# Binding a cationic, aromatic site on NADPH-dependent FMN reductase

This site on NADPH-dependent FMN reductase mixes lysines and arginines with exposed aromatic and aliphatic side chains. A binder, here an 84-residue minibinder, must cover the nonpolar surface while accommodating the charges beside it. All complexes were modeled, and every binding outcome is a prediction drawn from them.

Target: MKILAILGSPRKGNSEILLEEAIKLCNGKKHELTIIKPCELNISGCTACDGCRDTGQCILRDDMDKVYPLLREAQRIIIASPIFFFGVPAQLKLLIDRCQSLWYEKYILKKIFPQPIKKKALLMLVGGMKKGEIGITCAEATLKAFLRTIDVREHKTLSYLGYDEPGAILKDLVALEKVKYATKELLKND

Starting binder: NRIKIEYNREHKVAFVEIEATSPIEDEELKKFGKKAYREAKKKGVEEVIVVVFDENGNIVSALDAYEDEEGNIVVVDHGAFIPR

Co-folded model of the target and the binder:
């Protein structure tokens, strides 16, 4: 199974720990795991030029060139991200905005990439504030629109609030067990 | 309004284009999406994509309609994602 893991965090922290727990389950011989970290990619933001409207392909040439095939081919997608200003971190948002070309390809050019199985995703969102539910809602709405653009209709969201200090989530064994369970469910192929 | 429907039978998707002469209220468009899905399902479709154009050809709204695992019809509005 082709699995794409995306780390939205620009630093080592709680969301990376959650992703590391999930990807431990992705090491089977039948799985092909690719990990991307947007903060390590050289990606320019979408300029709203509409140069992709008639082709489904962005005119900018950068590290998105290797991301687009990963997004098309992934059968399972795992996203771990902190909440920054009621959204996702800027580096992840750059990647998401550059998917405007995929939106035109699907919705306007009506091109659908063949999928051997239905795509599914697991979202793991971490907020530093205990009463940060609005941030979870806003970040999930952003990610939902992104997931629809890459043909993901089903996703599960795990959210964790009140985890500000790097590494604090390691002490929450219940959270780590929920990640393992949700990942096992994601990886089922029935 | 003018409505054009195009089926992709291989991927079980119906593409619905609406050429709107006046703004369509969000709840009206959502109801349309649900109804369009019910009709398209009878033809073996698993997803309906609706794109709304104004009279100048600008994209003003879009949504997806499909069934979730429980059999509920879900409508996802793309209005905030479309750059305009």
């Amino acid at each position: 199974m082709k699995i794409l893991a995306i780390l939205g965090s620009p630093r080592k922290g709680n969301s990376e720990i959650l992703l590391e727990e999930a990807i431990k389950l992705c090491n089977g011989k039948k799985h092909e795991l690719t990990i991307i970290k947007p903060c390590e990619l050289n990606i320019s933001g979408c300029t709203a030029c509409d140069g992709c409207r008639d082709t489904g392909q962005c005119i900018l040439r950068d590290d998105m060139d290797k991301v687009y095939p990963l997004l098309r081919e992934a059968q399972r997608i795992i996203i771990a991200s902190p909440i920054f200003f009621f959204g996702v971190p800027a580096q992840l948002k750059l990647l998401i905005d550059r998917c405007q070309s995929l939106w035109y390809e699907k919705y306007i050019l009506k091109k659908i990439f063949p999928q051997p199985i239905k795509k599914k995703a697991l979202l793991m969102l971490v907020g530093g504030m205990k009463k940060g539910e609005i941030g979870i809602t806003c970040a999930e709405a952003t990610l939902k629109a992104f997931l629809r653009t890459i043909d993901v209709r089903e996703h599960k969201t795990l959210s964790y609030l009140g985890y500000d200090e790097p590494g604090a989530i390691l002490k929450d064994l219940v959270a780590l067990e929920k990640v393992k369970y949700a990942t096992k469910e994601l990886l089922k192929n029935d | 309004n003018r409505i054009k429907i195009e089926y992709n039978r291989e991927h079980k998707v119906a593409f619905v284009e609406i050429e709107a002469t006046s703004p369509i209220e969000d709840e009206e468009l959502k109801k349309f999406g649900k109804k369009a899905y019910r009709e398209a399902k009878k033809k073996g479709v698993e997803e309906v994509i609706v794109v709304v154009f104004d009279e100048n050809g600008n994209i003003v709204s879009a949504l997806d309609a499909y069934e979730d695992e429980e059999g509920n019809i879900v409508v996802v509005d793309h209005g905030a994602f479309i750059p305009r």

Mutations always refer to the binder, and each variant was built on and compared with the best design so far.

## 1. F15→K/E17→V/R84→S

F15 lay against target K110 and I112, E17 formed a salt bridge with that lysine, and R84 had no steady partner. The variant was predicted to bind far worse. K15 touched only target K110, while V17 and S84 held nothing. Replacing an acid and a ring with valine and lysine probably suited this cationic patch poorly.

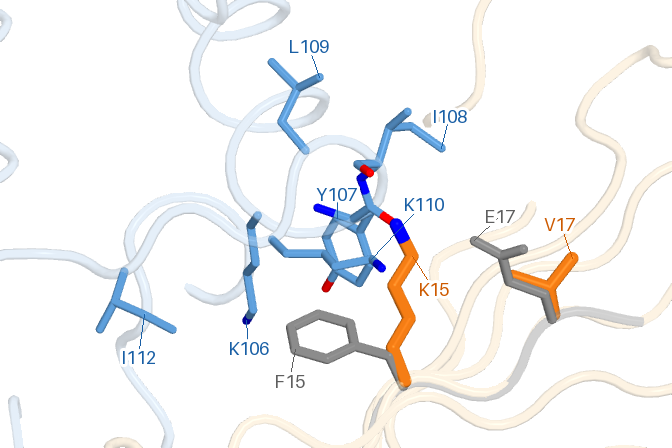
F15→K/E17→V near target K110 and I112, with old side chains gray, new ones orange and target residues blue. The close-ups each come from a single predicted structure, whose polar contacts are dashed; a bond that most other predictions lack is treated as absent in the text.

## 2. V13→L/F15→L/D64→A/F81→M

V13 had no stable contact, F15 covered target K110 and I112, D64 hydrogen-bonded to target Y107, and F81 rested on target W103 and A145. The combination was predicted to be strongly deleterious. No reliable complex emerged, leaving the cause unresolved.

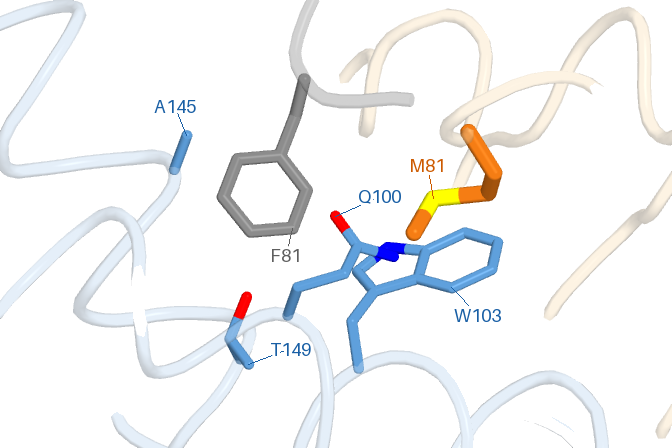
F81→M overlaid on the earlier pose, near target W103 and A145.

## 3. I49→V/D64→I/Y66→I/F81→V

I49 touched target K106 and Y107, D64 bonded to target Y107, Y66 met target R148 and R153, and F81 met target W103 and A145. The predicted effect was neutral, and the starting design stayed. The binder shifted: V49 and I64 packed against target Y107, I66 only grazed target R148, and V81 reached target A48 and Q100. These new contacts may have offset the losses.

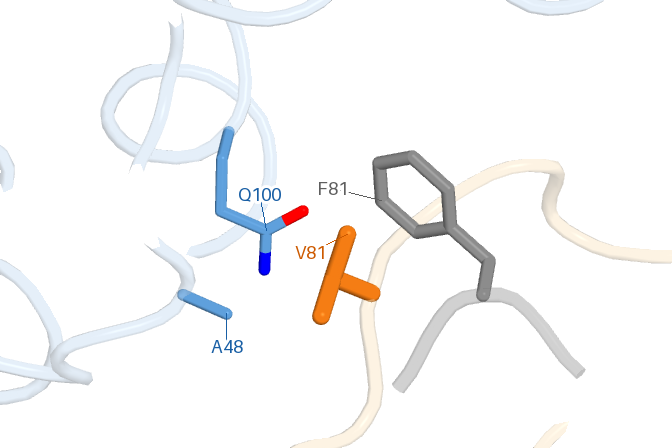
F81→V near target A48 and Q100, with the old binder overlaid on the new pose.

## 4. E6→W/V13→F/F15→Q

E6 paired with target K110, V13 was free, and F15 contacted target K110 and I112. Predicted binding was worse. In a shifted pose, W6 lay on target K110, F13 on target K106 and I112, and Q15 bonded to the backbone of target Y107. The added rings apparently could not replace the salt bridges lost at E6 and E47.

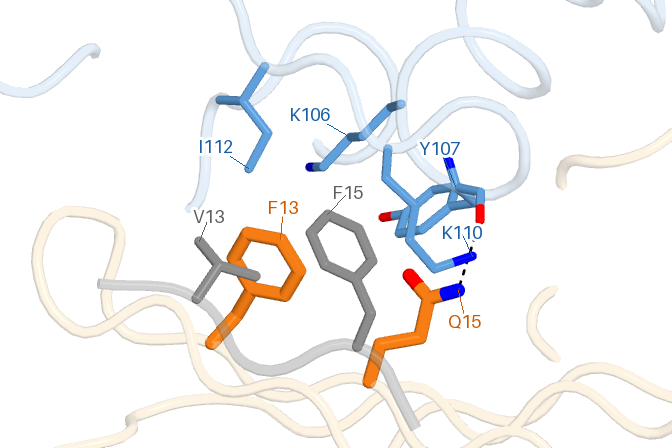
V13→F/F15→Q among target K106, Y107, K110 and I112.

## 5. F15→K/E46→M/E47→K

F15 sat on target K110 and I112, E46 brushed target R153, and E47 paired with target K106. The variant was predicted to bind much worse, and its placement was uncertain. Adding two lysines and removing two acids plausibly repelled the positive surface.

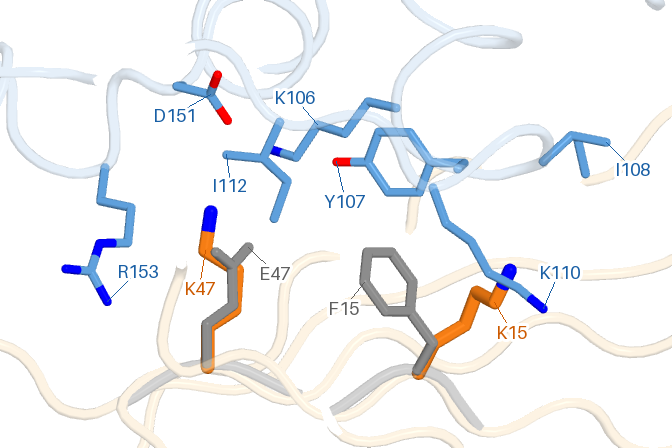
F15→K/E47→K overlaid on the earlier pose, near target K106 and K110.

## 6. D64→Y/E69→D/R84→K

D64 hydrogen-bonded to target Y107, E69 paired with target K120, and R84 was unengaged. These mutations were predicted to be strongly deleterious. Y64 lay on target R148 instead, D69 and K84 had no lasting contacts, and Y66 lost target R153. The bulky tyrosine may have disturbed its neighbor, and the shorter acid may have fallen out of reach.

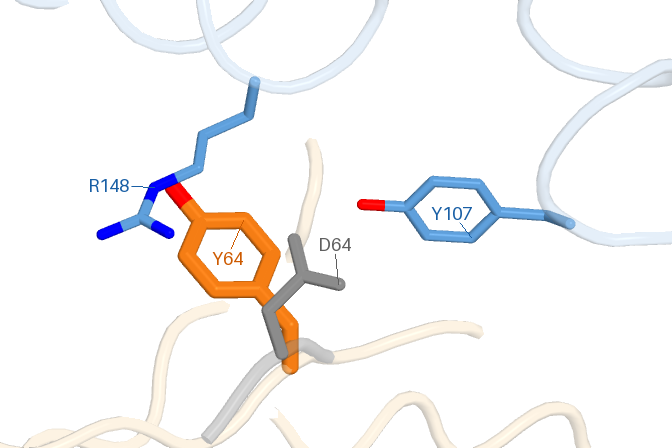
D64→Y beside target Y107 and R148.

## 7. H11→A/F15→V/F81→Q/I82→Y

H11 touched target I112 and P114, F15 target K110 and I112, and both F81 and I82 target W103. The outcome was predicted to be neutral, so the starting design remained. A11 kept target I112, V15 target K110, Q81 target A145 and Y82 target W103. A new salt bridge from E46 to target R153 perhaps compensated for the reduced packing.

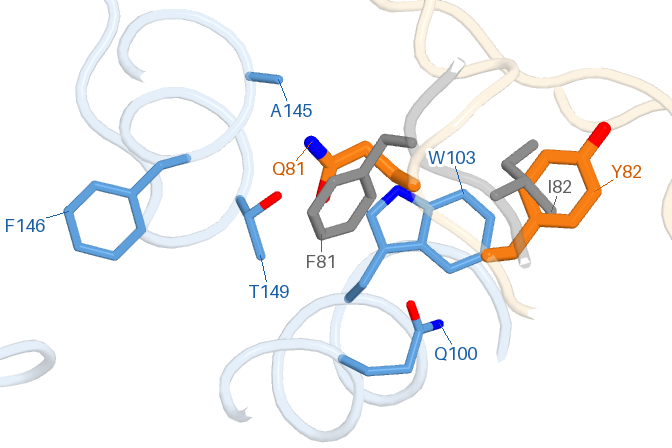
F81→Q/I82→Y near target W103 and A145.

## 8. H11→N/D54→N/H78→V/R84→Q

H11 contacted target I112 and P114, while H78 hydrogen-bonded to target Y107 and lay against target R148. D54 and R84 had no steady partners. The variant was predicted to bind better and became the best design so far.

N11 retained target I112, while N54 and Q84 stayed free. V78 packed against target Y107 and R148, and its backbone bonded to target W103. D64 gained a salt bridge with target K106. The compact valine may have let the surfaces settle together, though no mutation was tested alone.

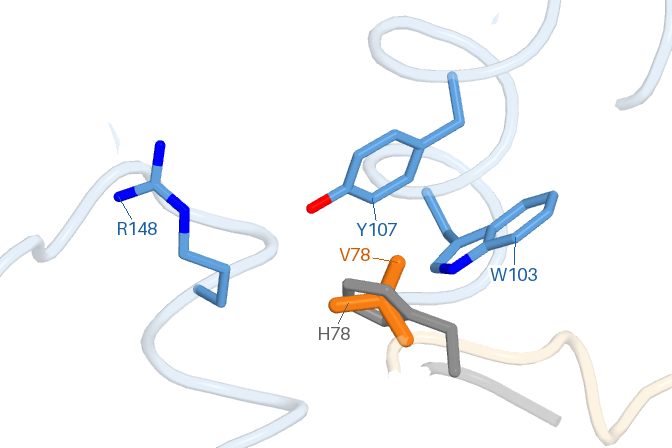
H78→V among target W103, Y107 and R148.

## 9. N8→D/N56→K/A80→G

N8 grazed target I112, N56 had no stable contact, and A80 skimmed target W103. The set was predicted to be beneficial and was carried forward. D8 still grazed target I112, K56 and G80 held nothing, and Q84 now reached target D50. Glycine may have loosened the terminal loop, but the contacts explain little of the gain.

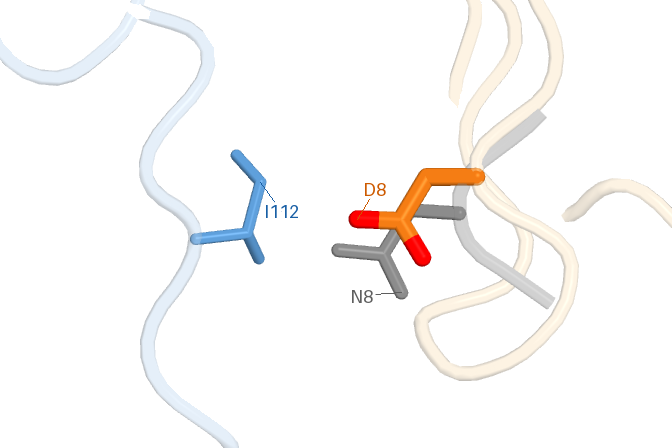
N8→D beside target I112.

## 10. E6→A/F53→I/A62→I

E6 paired with target K110, F53 brushed target R53 and I108, and A62 sat against target W103. Much worse binding was predicted. A6 and I53 had no partners, and although I62 touched target W103 and Y107, I59 lost that tryptophan. E17 also lost its salt bridge, so an uncompensated target K110 and crowding at position 62 were both plausible causes.

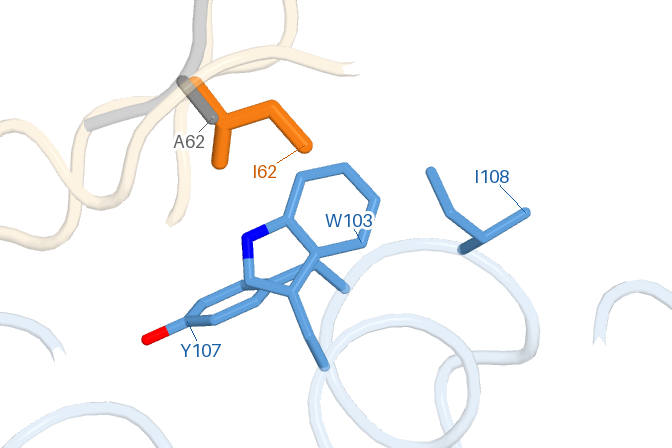
A62→I against target W103 and Y107.

## 11. E6→R/D64→A/Q84→M

E6 paired with target K110, and Q84 touched target D50. D64 now bridged target K106 and R148 while hydrogen-bonding to target Y107. The mutations were predicted to be deleterious. R6 lay against target K110, A64 barely reached target R148, and M84 was free. Losing both carboxylates probably spoiled the charge match.

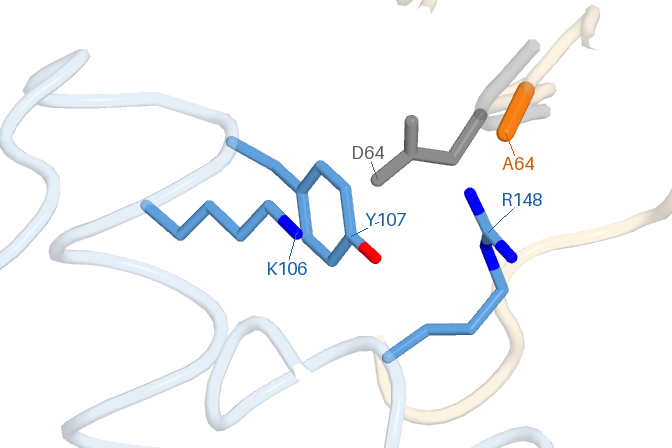
D64→A near target K106, Y107 and R148.

## 12. N11→Y/E17→M/E47→F/V51→I

N11 touched target I112, and V51 grazed target Y107 and I108. E17 paired with target K110, and E47 with target K106 and R148. Predicted binding was far worse. All four replacements found packing: Y11 on target I112 and P114, M17 on target K110, F47 on target R153 and I51 on target Y107. This seemingly could not repay the lost salt bridges, including that from D64 to target R148.

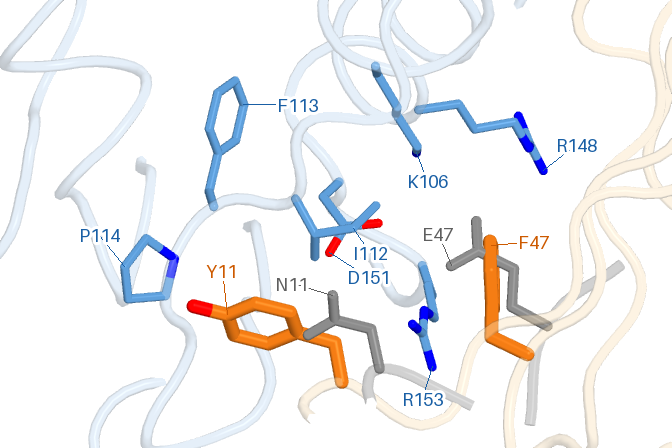
N11→Y/E47→F near target I112, P114 and R153.

## 13. E6→V/I49→E/Y66→E

E6 paired with target K110, I49 packed against target K106 and Y107, and Y66 lay along target R148 and R153. The variant was predicted to be strongly deleterious. V6 merely touched target K110. E49 and E66 formed salt bridges with target K106 and R148, respectively, but E47 and D64 both lost target K106, and E49 approached target D151. The added acids likely competed with existing ones and met some repulsion.

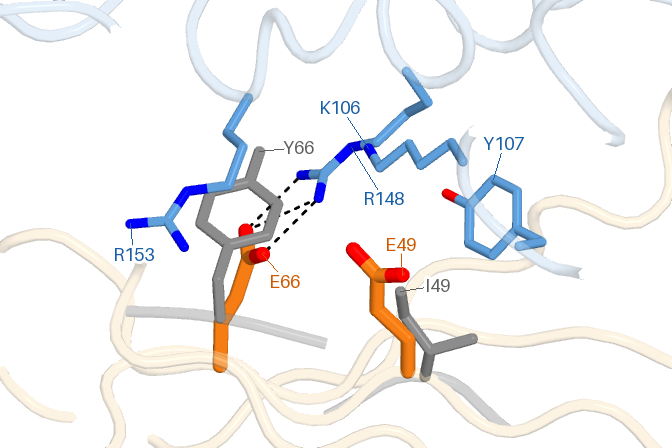
I49→E/Y66→E near target K106 and R148.

## 14. E17→V/E46→D/D64→N

E17 paired with target K110, E46 skimmed target R153, and D64 engaged target K106, Y107 and R148. The variant was predicted to bind worse. V17 and N64 kept only glancing contacts, and D46 had no steady one. Asparagine resembles aspartate in shape, suggesting that charge mattered in this pose, although E17 lost its charge too.

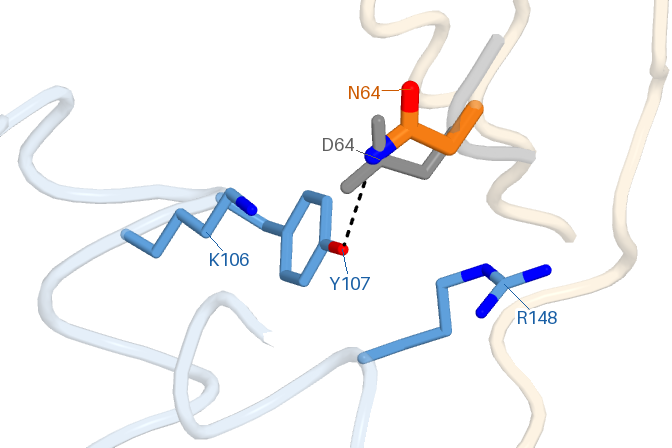
D64→N near target K106, Y107 and R148.

## 15. E6→P/E17→D/E47→K/D77→E

E6 and E17 shared target K110, E47 bridged target K106 and R148, and D77 brushed target A145. The predicted effect was strongly deleterious, with no dependable pose. Proline may have disrupted the first strand, and K47 may have repelled the glutamate's former partners.

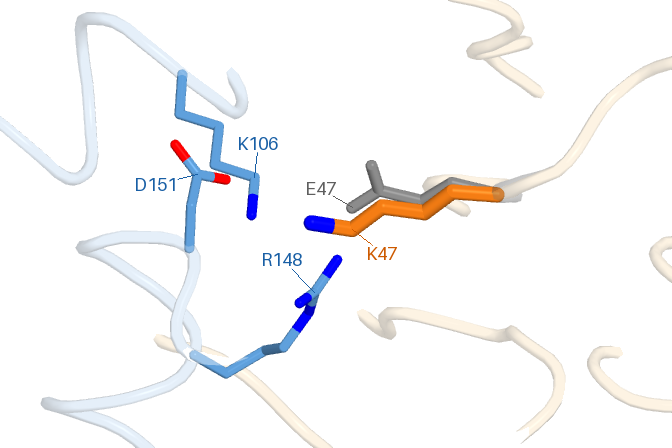
E47→K overlaid on the earlier pose, near target K106, R148 and D151.

## What the target favors

Variant 9 was the best overall, carrying N8→D/H11→N/D54→N/N56→K/H78→V/A80→G/R84→Q. Its complex was modeled confidently, and it was predicted to bind far better than the start.

Final binder: NRIKIEYDRENKVAFVEIEATSPIEDEELKKFGKKAYREAKKKGVEEVIVVVFNEKGNIVSALDAYEDEEGNIVVVDVGGFIPQ

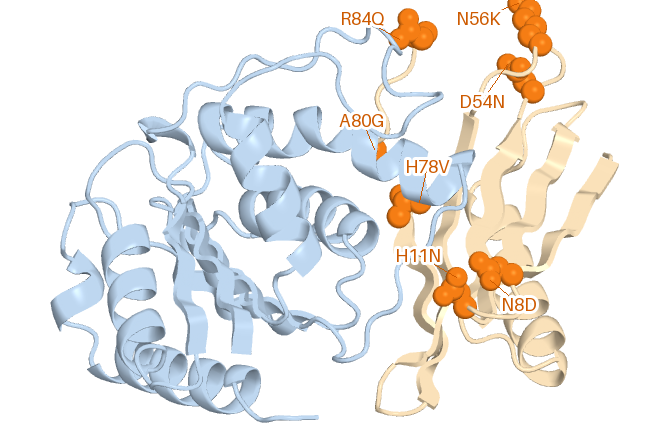
The final complex, with the target pale blue, the binder pale orange and mutated side chains as orange spheres.

The predictions favor well-placed acids on the binder: E6 and E17 for target K110, E47 and D64 for target K106 and R148, and E69 for target K120. Every variant that changed position 6, 17 or 47 fared worse, though always alongside other mutations. Replacing D64 was tolerated only once, with isoleucine in a shifted pose.

Between these charges, the models favor nonpolar packing: F15 on target K110 and I112, I49 and V78 on target Y107, Y66 along target R148 and R153, and I59, a small A62 and F81 around target W103. Positions 11, 81 and 82 appeared more permissive. The predictions argue against positive side chains facing the target's lysines, trading salt bridges for hydrophobic bulk, and crowding extra acids into packing positions 49 and 66.